Designing an antibody Fv against a YscE family needle protein

The target is a type III secretion system needle protein of the YscE family, from Tibeticola.

Target sequence: MHPTIDLPAQATQPGPTSVTTASDIPKLIAALEGCLHPRAQRLRACLEREPQGAELERVRIEVLGLLTLSFGRREALRRLE

Starting heavy (HC) and light (LC) variable domains: VH: QVQLVQSGAEVKKPGSSVKVSCKASGGTYGFILISWVRQAPGQGLEWMGWIDISSGMKNYAQKFQGRVIITADESSNTAYMELNSLKSEDTAVYYCAKLQLDFYYSSGSNFLNAFYIWGQGTMVTVSS VL: DIVLTQTPLSLPVSLGDQASISCRSSQSLLDSDGDTDLHWYLQKPGQSPKLLIYKVSNRFSGVPDRFSGSGSGTDFTLKISRVEAEDLGVYFCSQDDDSLRTTFGAGTKLELK

All structures and outcomes here are computational predictions about the interface, not measurements. Numbering is sequential along each chain, and residues without HC or LC are the target's.

Trial 1 makes HC Leu101Phe/HC Ser106Asp/LC Ser61Asn, which seems to hurt predicted binding. In CDR-H3, HC Leu101 lies against the helical residues Gly65, Thr68 and Leu69. Phenylalanine loses Thr68 and the pose shifts, so a rigid ring may fit less well here. The other swapped positions only graze the target, before and after. The starting design remains the incumbent.

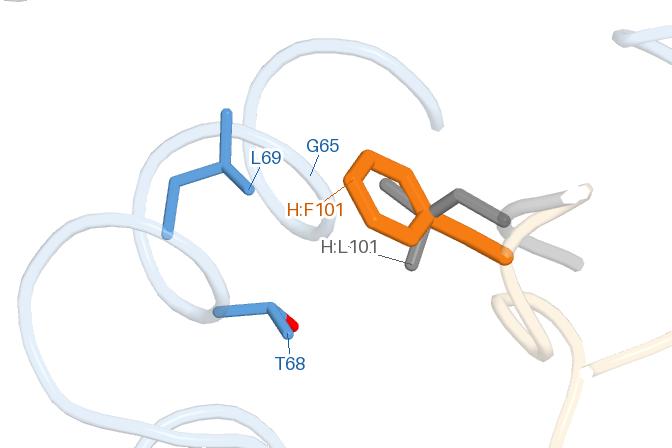
HC Leu101Phe is shown near Gly65, Thr68 and Leu69, with the old side chain gray, the new one orange and target residues blue. These views use one predicted model apiece and draw its polar contacts as dashes; a bond that most other predictions lack is treated as absent in the text.

Trial 2 makes HC Gly30Leu/HC Phe103Tyr/HC Gly108Arg, and relative to the incumbent, predicted binding improves. In CDR-H1, HC Leu30 rests on Pro3 and forms backbone hydrogen bonds to Thr4 and Arg39, where glycine made no lasting contact. HC Tyr103 keeps Ile61 and adds Ile5 and Leu7, while HC Arg108 only brushes Leu77. A better hold on the target's nonpolar N-terminal residues is a plausible explanation. All three swaps carry forward.

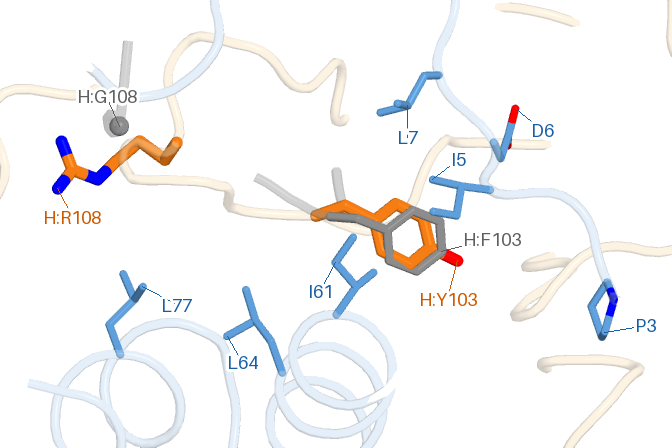
HC Phe103Tyr/HC Gly108Arg is shown with Ile5, Leu7, Ile61 and Leu77.

Trial 3, HC Tyr29Phe/HC Leu33Tyr/HC Ser55Leu/LC Ser99Phe, appears to compromise predicted binding severely. No reliable pose emerges, so only the old contacts can guide us. HC Tyr29 lies on Thr4 and Asp6, HC Leu33 meets Leu69, and the backbone of HC Ser55 bonds to His37. Three swaps add bulk and may crowd the interface. The incumbent stays.

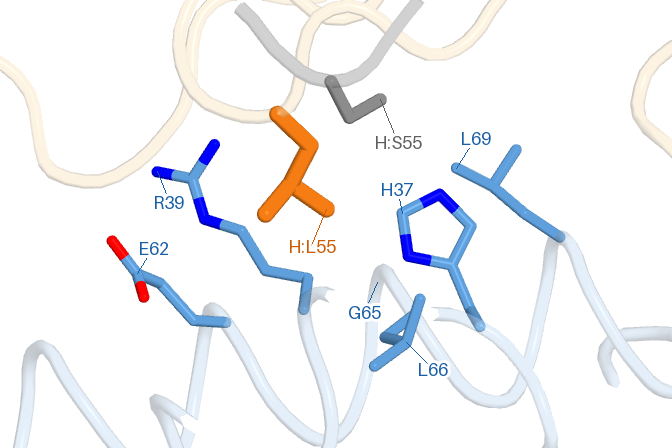
HC Ser55Leu is shown near His37, Arg39 and Leu66.

In trial 4, with HC Asp52Leu/HC Ser55Asp/HC Tyr116Asp, the binder may well bind far less avidly, and the model again cannot place it with confidence. In the incumbent, HC Asp52 touches Leu69, and HC Tyr116 bonds to Asp6 and leans on Pro8. An aspartate near Asp6 could be repelled, while the other swaps could disturb CDR-H2. None is kept.

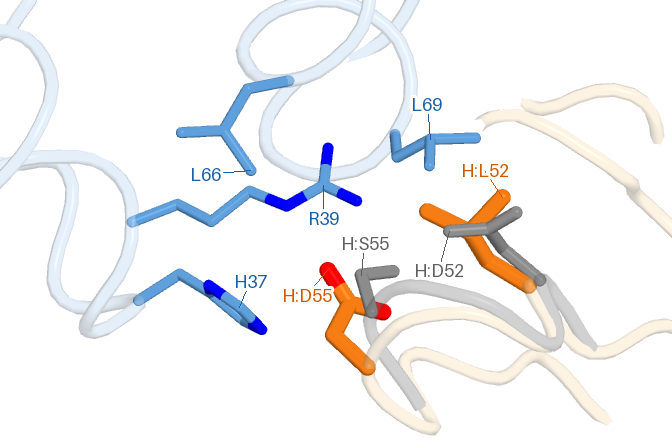
HC Asp52Leu/HC Ser55Asp, laid onto the earlier design's pose, is shown with His37, Arg39 and Leu69.

In trial 5, modelled binding deteriorates after HC Tyr105Val/HC Phe111Val/HC Tyr116Leu. HC Val105 rests against Arg60 but lacks the earlier backbone bond to it, and HC position 111 has no stable contact either way. HC Leu116 cannot hydrogen bond through its side chain, and trades Asp6 and Pro8 for Ile5. These losses may outweigh a new salt bridge from HC Arg108 to Glu81. The incumbent holds.

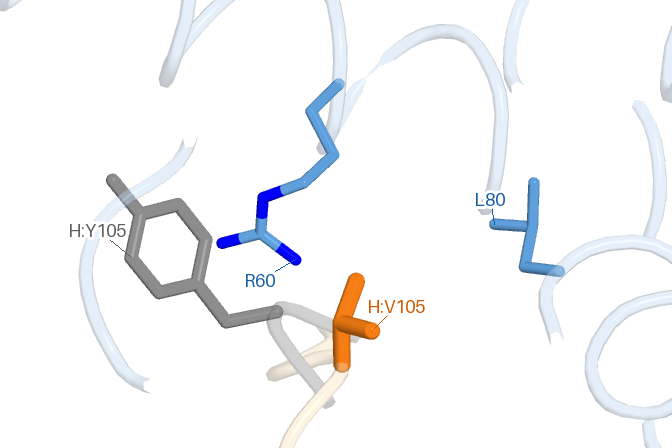
HC Tyr105Val is shown with Arg60 and Leu80, the old binder laid onto the new pose.

Once HC Phe31Leu/HC Tyr104Phe/HC Phe111Ser is made in trial 6, the predicted interaction is badly undermined, with no dependable pose. In the incumbent, HC Phe31 covers Glu62, Gly65, Leu66 and Leu69, and HC Tyr104 contacts Arg60, Leu64 and Leu77. Glycine leaves a flat spot on a helix, which a ring may cover better than leucine does. The swaps are dropped.

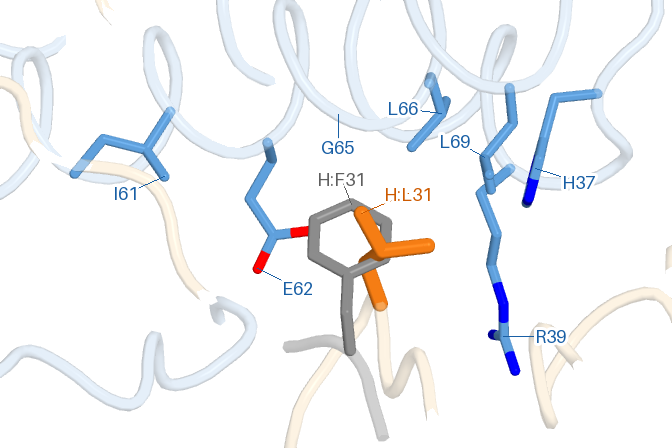
HC Phe31Leu is shown with Glu62, Gly65, Leu66 and Leu69.

Trial 7 makes HC Ser54Lys/HC Ser55Thr/HC Ser106Tyr/HC Leu112Phe, which seems to help predicted binding. In CDR-H2, HC Lys54 bonds to Arg39 through its backbone, replacing serine's side-chain bond. HC Thr55 keeps the bond to His37 and now nestles against His37 and Arg39. HC Tyr106 and HC Phe112, at positions that had little contact, reach Pro14 and Pro8. Aromatic rings stack well on proline, which may contribute. This design becomes the incumbent.

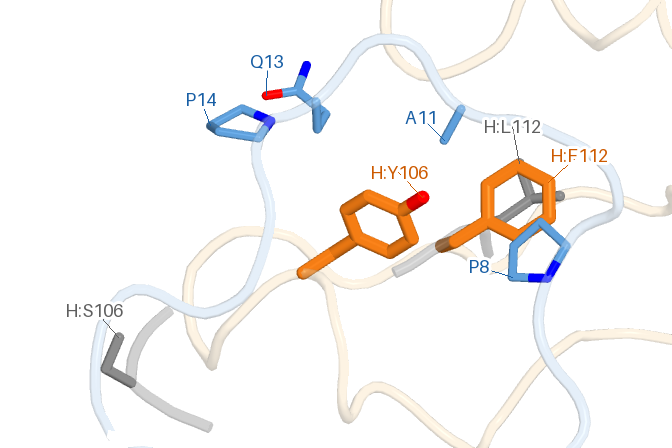
HC Ser106Tyr/HC Leu112Phe is shown with Pro8 and Pro14, the old binder laid onto the new pose.

Trial 8 makes HC Thr28Tyr/HC Phe31Leu/HC Tyr104Phe, and against the incumbent, computed binding deteriorates. HC Tyr28 gains Pro3 but gives up the backbone bonds to Thr4. HC Leu31 only skims Gly65 and Leu69, HC Phe104 loses Glu57 and loosens on Ile61, and HC Leu101 also slips off Gly65 and Leu69. Poorer coverage of this helix is a likely cause. Nothing carries forward.

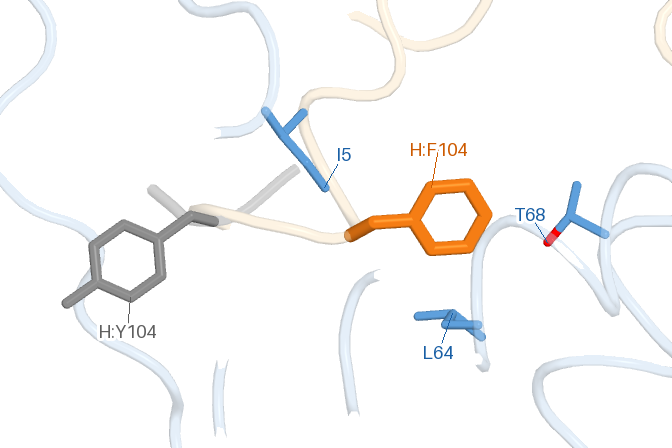
HC Tyr104Phe is shown with Ile5, Leu64 and Thr68, the old binder laid onto the new pose.

Trial 9, HC Leu30Phe/HC Phe31Lys/HC Lys54Thr/HC Tyr116Asn, appears to compromise modelled binding heavily. HC Phe30 retains only Ile61, and HC Lys31 only Leu69. The bonds from HC positions 30 and 54 to Arg39, and from HC position 116 to Asp6, disappear. Lysine probably suits the nonpolar patch poorly, but the losses are too widespread to blame on one swap. The incumbent stays.

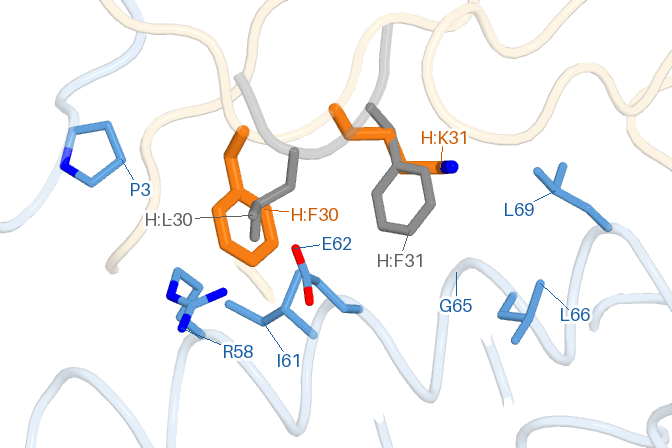
HC Leu30Phe/HC Phe31Lys is shown with Pro3, Ile61, Gly65 and Leu69.

In trial 10, with HC Phe31Val/HC Tyr105Leu/HC Asn113Leu/LC Phe60Tyr, the binder is expected to bind much less avidly. HC Val31 loses the helix altogether, presumably because it is too short, and HC Leu101 comes away too. HC Leu105 loosens on Pro16. Closer contact of HC Leu113 with Arg73 and of LC Tyr60 with Pro8 does not appear to compensate, and the swaps are discarded.

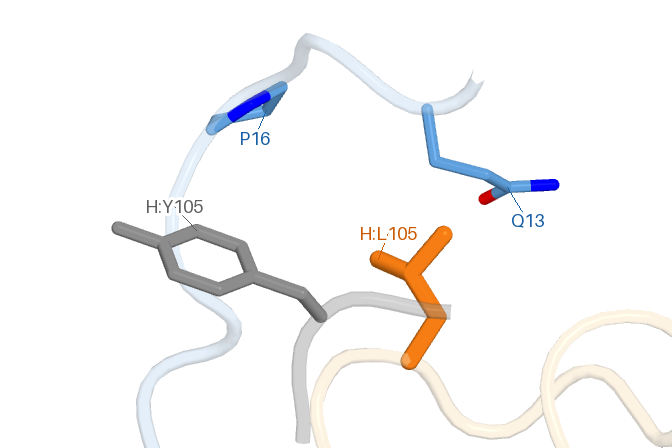
HC Tyr105Leu is shown with Gln13 and Pro16, the old binder laid onto the new pose.

In trial 11, predicted binding remains comparable after HC Tyr105Leu/HC Ser107Gly/LC Asp31His. HC Leu105 moves from Pro16 to Ile5 and Ile61, HC Gly107 forms a backbone bond with Gly15, and LC His31 settles against Arg74. Meanwhile LC Asp98 loses a salt bridge to Arg73. Leucine at HC position 105 can thus be tolerated, which points toward its companions in trial 10. The incumbent is retained.

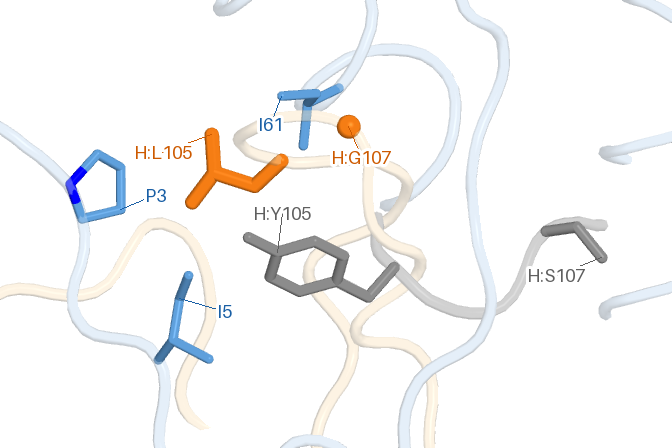
HC Tyr105Leu/HC Ser107Gly is shown with Pro3, Ile5 and Ile61, the old binder laid onto the new pose.

Once HC Phe31Tyr/HC Thr55Tyr/LC Asp97Gln is made in trial 12, the modelled interaction is greatly undermined, and no trustworthy pose remains. Tyrosine could push a hydroxyl into the snug site of HC Phe31, or overfill the space beside His37 and Arg39. LC Asp97, whose backbone bonds to Arg73, also loses its complementary charge. These possibilities cannot be separated, and the incumbent stands.

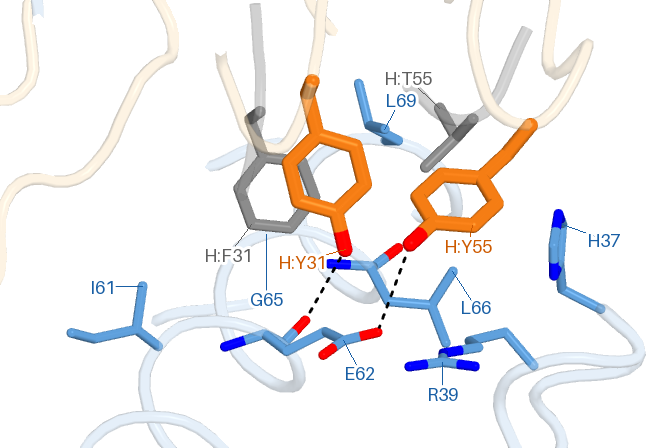
HC Phe31Tyr/HC Thr55Tyr is shown with His37, Arg39, Gly65 and Leu69.

Trial 13 makes HC Leu30Ser/HC Gln100Tyr/HC Tyr104Ser/HC Arg108Gly, which seems to do little to predicted binding. HC Ser30 keeps the backbone bond to Arg39 and exchanges Pro3 and Ile61 for a hydrogen bond to Glu62. HC Tyr100 keeps Pro8 but loses Asp6, and HC Ser104 leaves Glu57 and Ile61. HC Gly108 makes no lasting contact, but removes a positive charge near Arg60. Gains and losses may cancel, and the incumbent stays.

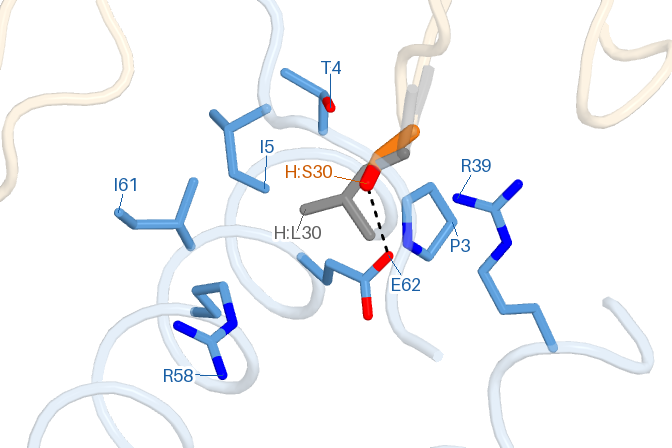
HC Leu30Ser is shown with Pro3, Arg39, Ile61 and Glu62.

Trial 14 makes HC Met57Ile/HC Asn110Phe/HC Phe111Asn, and relative to the incumbent, predicted binding improves. HC Ile57 keeps His37 and Leu69 while losing Ser70. In CDR-H3 the ring effectively moves back one place: HC Asn111 gives up Leu64, Arg73 and Leu77, while HC Phe110 covers Ile61, Leu64 and Gly65, where asparagine had no stable contact. HC Leu101 leaves Gly65 and Thr68, and its backbone bonds to Asp6. The relocated ring may fit the nonpolar helix face better, although no variant isolates it. All three swaps carry forward.

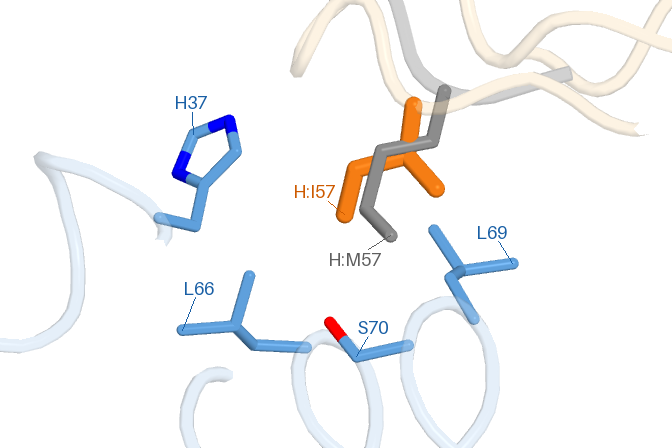
HC Met57Ile is shown with His37, Leu66, Leu69 and Ser70.

Trial 15, HC Tyr29Arg/HC Leu30Asp/HC Phe31His, appears to compromise computed binding sharply. HC Arg29 loses Ile5 and Asp6, HC Asp30 loses Pro3, and HC His31 leaves Gly65 and only grazes Leu69. Charged and polar groups are costly to bury against nonpolar surface, which probably explains why this stretch of CDR-H1 lets go. The incumbent holds.

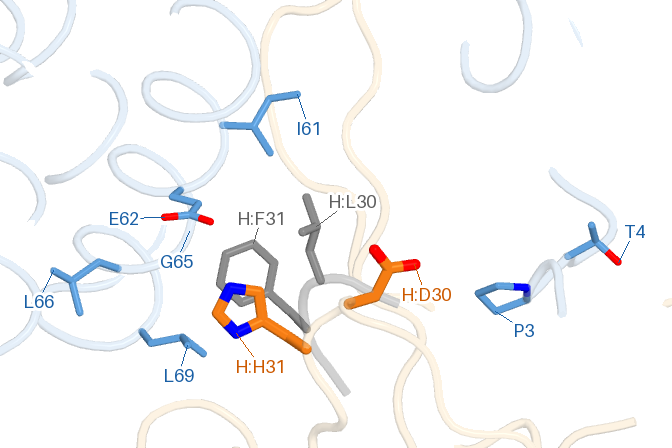
HC Leu30Asp/HC Phe31His is shown with Pro3, Gly65 and Leu69.

In trial 16, with HC Tyr106Asn/LC Asp33Met/LC Asp37Glu, the binder is predicted to bind much as before. HC Tyr106 has no persistent contact in the incumbent, and asparagine merely brushes Gly15 through Thr17. In CDR-L1, LC Met33 adds packing against Arg73 and Leu77, and LC Glu37 preserves the salt bridge to Arg73, suggesting that either acid serves. The swaps are not adopted.

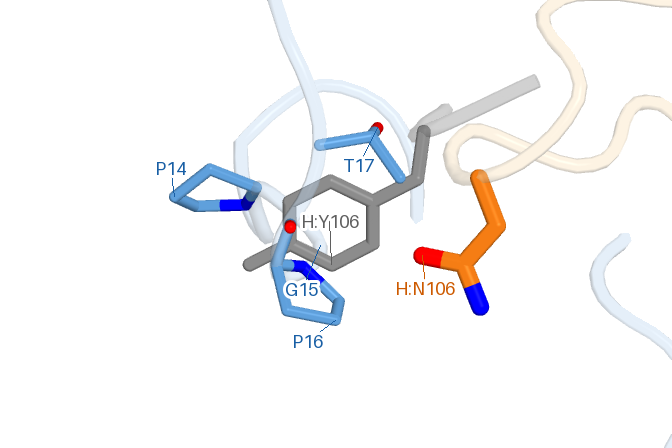
HC Tyr106Asn is shown with Gly15, Pro16 and Thr17.

In trial 17, modelled binding remains comparable after HC Gln100Trp/HC Asp102Pro/LC Asp35Asn/LC Leu100Gly. HC Trp100 extends from Asp6 across to Ala9, and HC Pro102 meets Pro8 while removing a negative charge near Asp6. The LC positions make little contact either way. Lost bonds from HC Leu101 to Asp6 and HC Tyr103 to Arg60 may offset the gains, and HC Arg108 trades Asp24 for Glu57. The incumbent is unchanged.

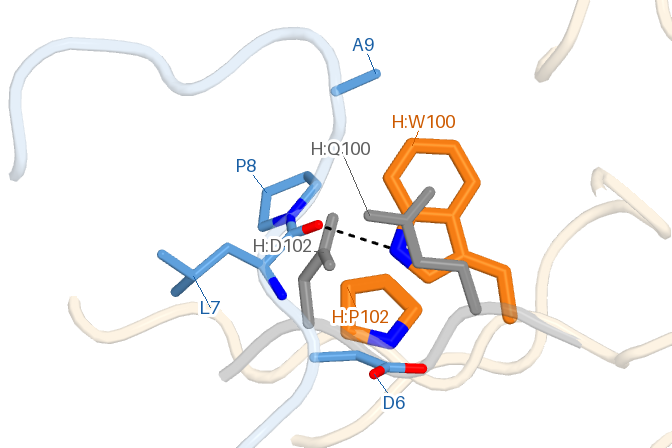
HC Gln100Trp/HC Asp102Pro is shown with Asp6, Leu7, Pro8 and Ala9.

The best design is that of trial 14, which also carries the swaps of trials 2 and 7. It has a confidently modelled interface and is predicted to bind far better than the start.

Final sequence: VH: QVQLVQSGAEVKKPGSSVKVSCKASGGTYLFILISWVRQAPGQGLEWMGWIDIKTGIKNYAQKFQGRVIITADESSNTAYMELNSLKSEDTAVYYCAKLQLDYYYYSRSFNFNAFYIWGQGTMVTVSS VL: DIVLTQTPLSLPVSLGDQASISCRSSQSLLDSDGDTDLHWYLQKPGQSPKLLIYKVSNRFSGVPDRFSGSGSGTDFTLKISRVEAEDLGVYFCSQDDDSLRTTFGAGTKLELK

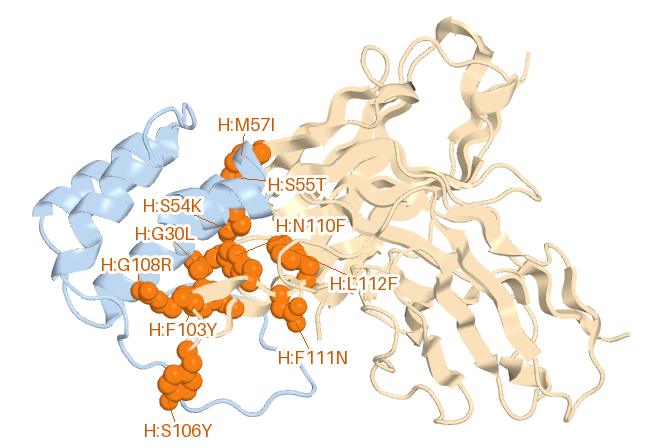
The final complex is shown with the target pale blue, the binder pale orange and side chains that differ from the start as orange spheres.

The predictions favor nonpolar cover for the helix face from Ile61 to Leu69, supplied by phenylalanines at HC positions 31, 110 and 112 and by HC Leu33, HC Trp50 and HC Ile57 around Leu69. Every variant replacing HC Phe31 is predicted to bind less well, though always alongside other swaps. At the target's N-terminus, the models favor HC Tyr29 on Ile5 and Asp6, and HC Leu30 on Pro3, although serine is tolerated at the latter position. Beside His37 and Arg39, they favor a small, neutral residue such as HC Thr55.

Polar partners complete the modelled interface: HC Lys98 for Asp6, HC Tyr103 for Glu57 and Arg60, an acid at LC position 37 for Arg73, and LC Asp98 against Arg73 and Arg74. HC Arg108 pairs with Asp24, but like several CDR-H3 residues it changes partners with the pose and seems less essential. The predictions argue against making HC positions 29 to 31 all polar or charged, placing bulk or an acid at HC position 55, and removing HC Tyr116, with the caution that each lesson comes from swaps made in groups.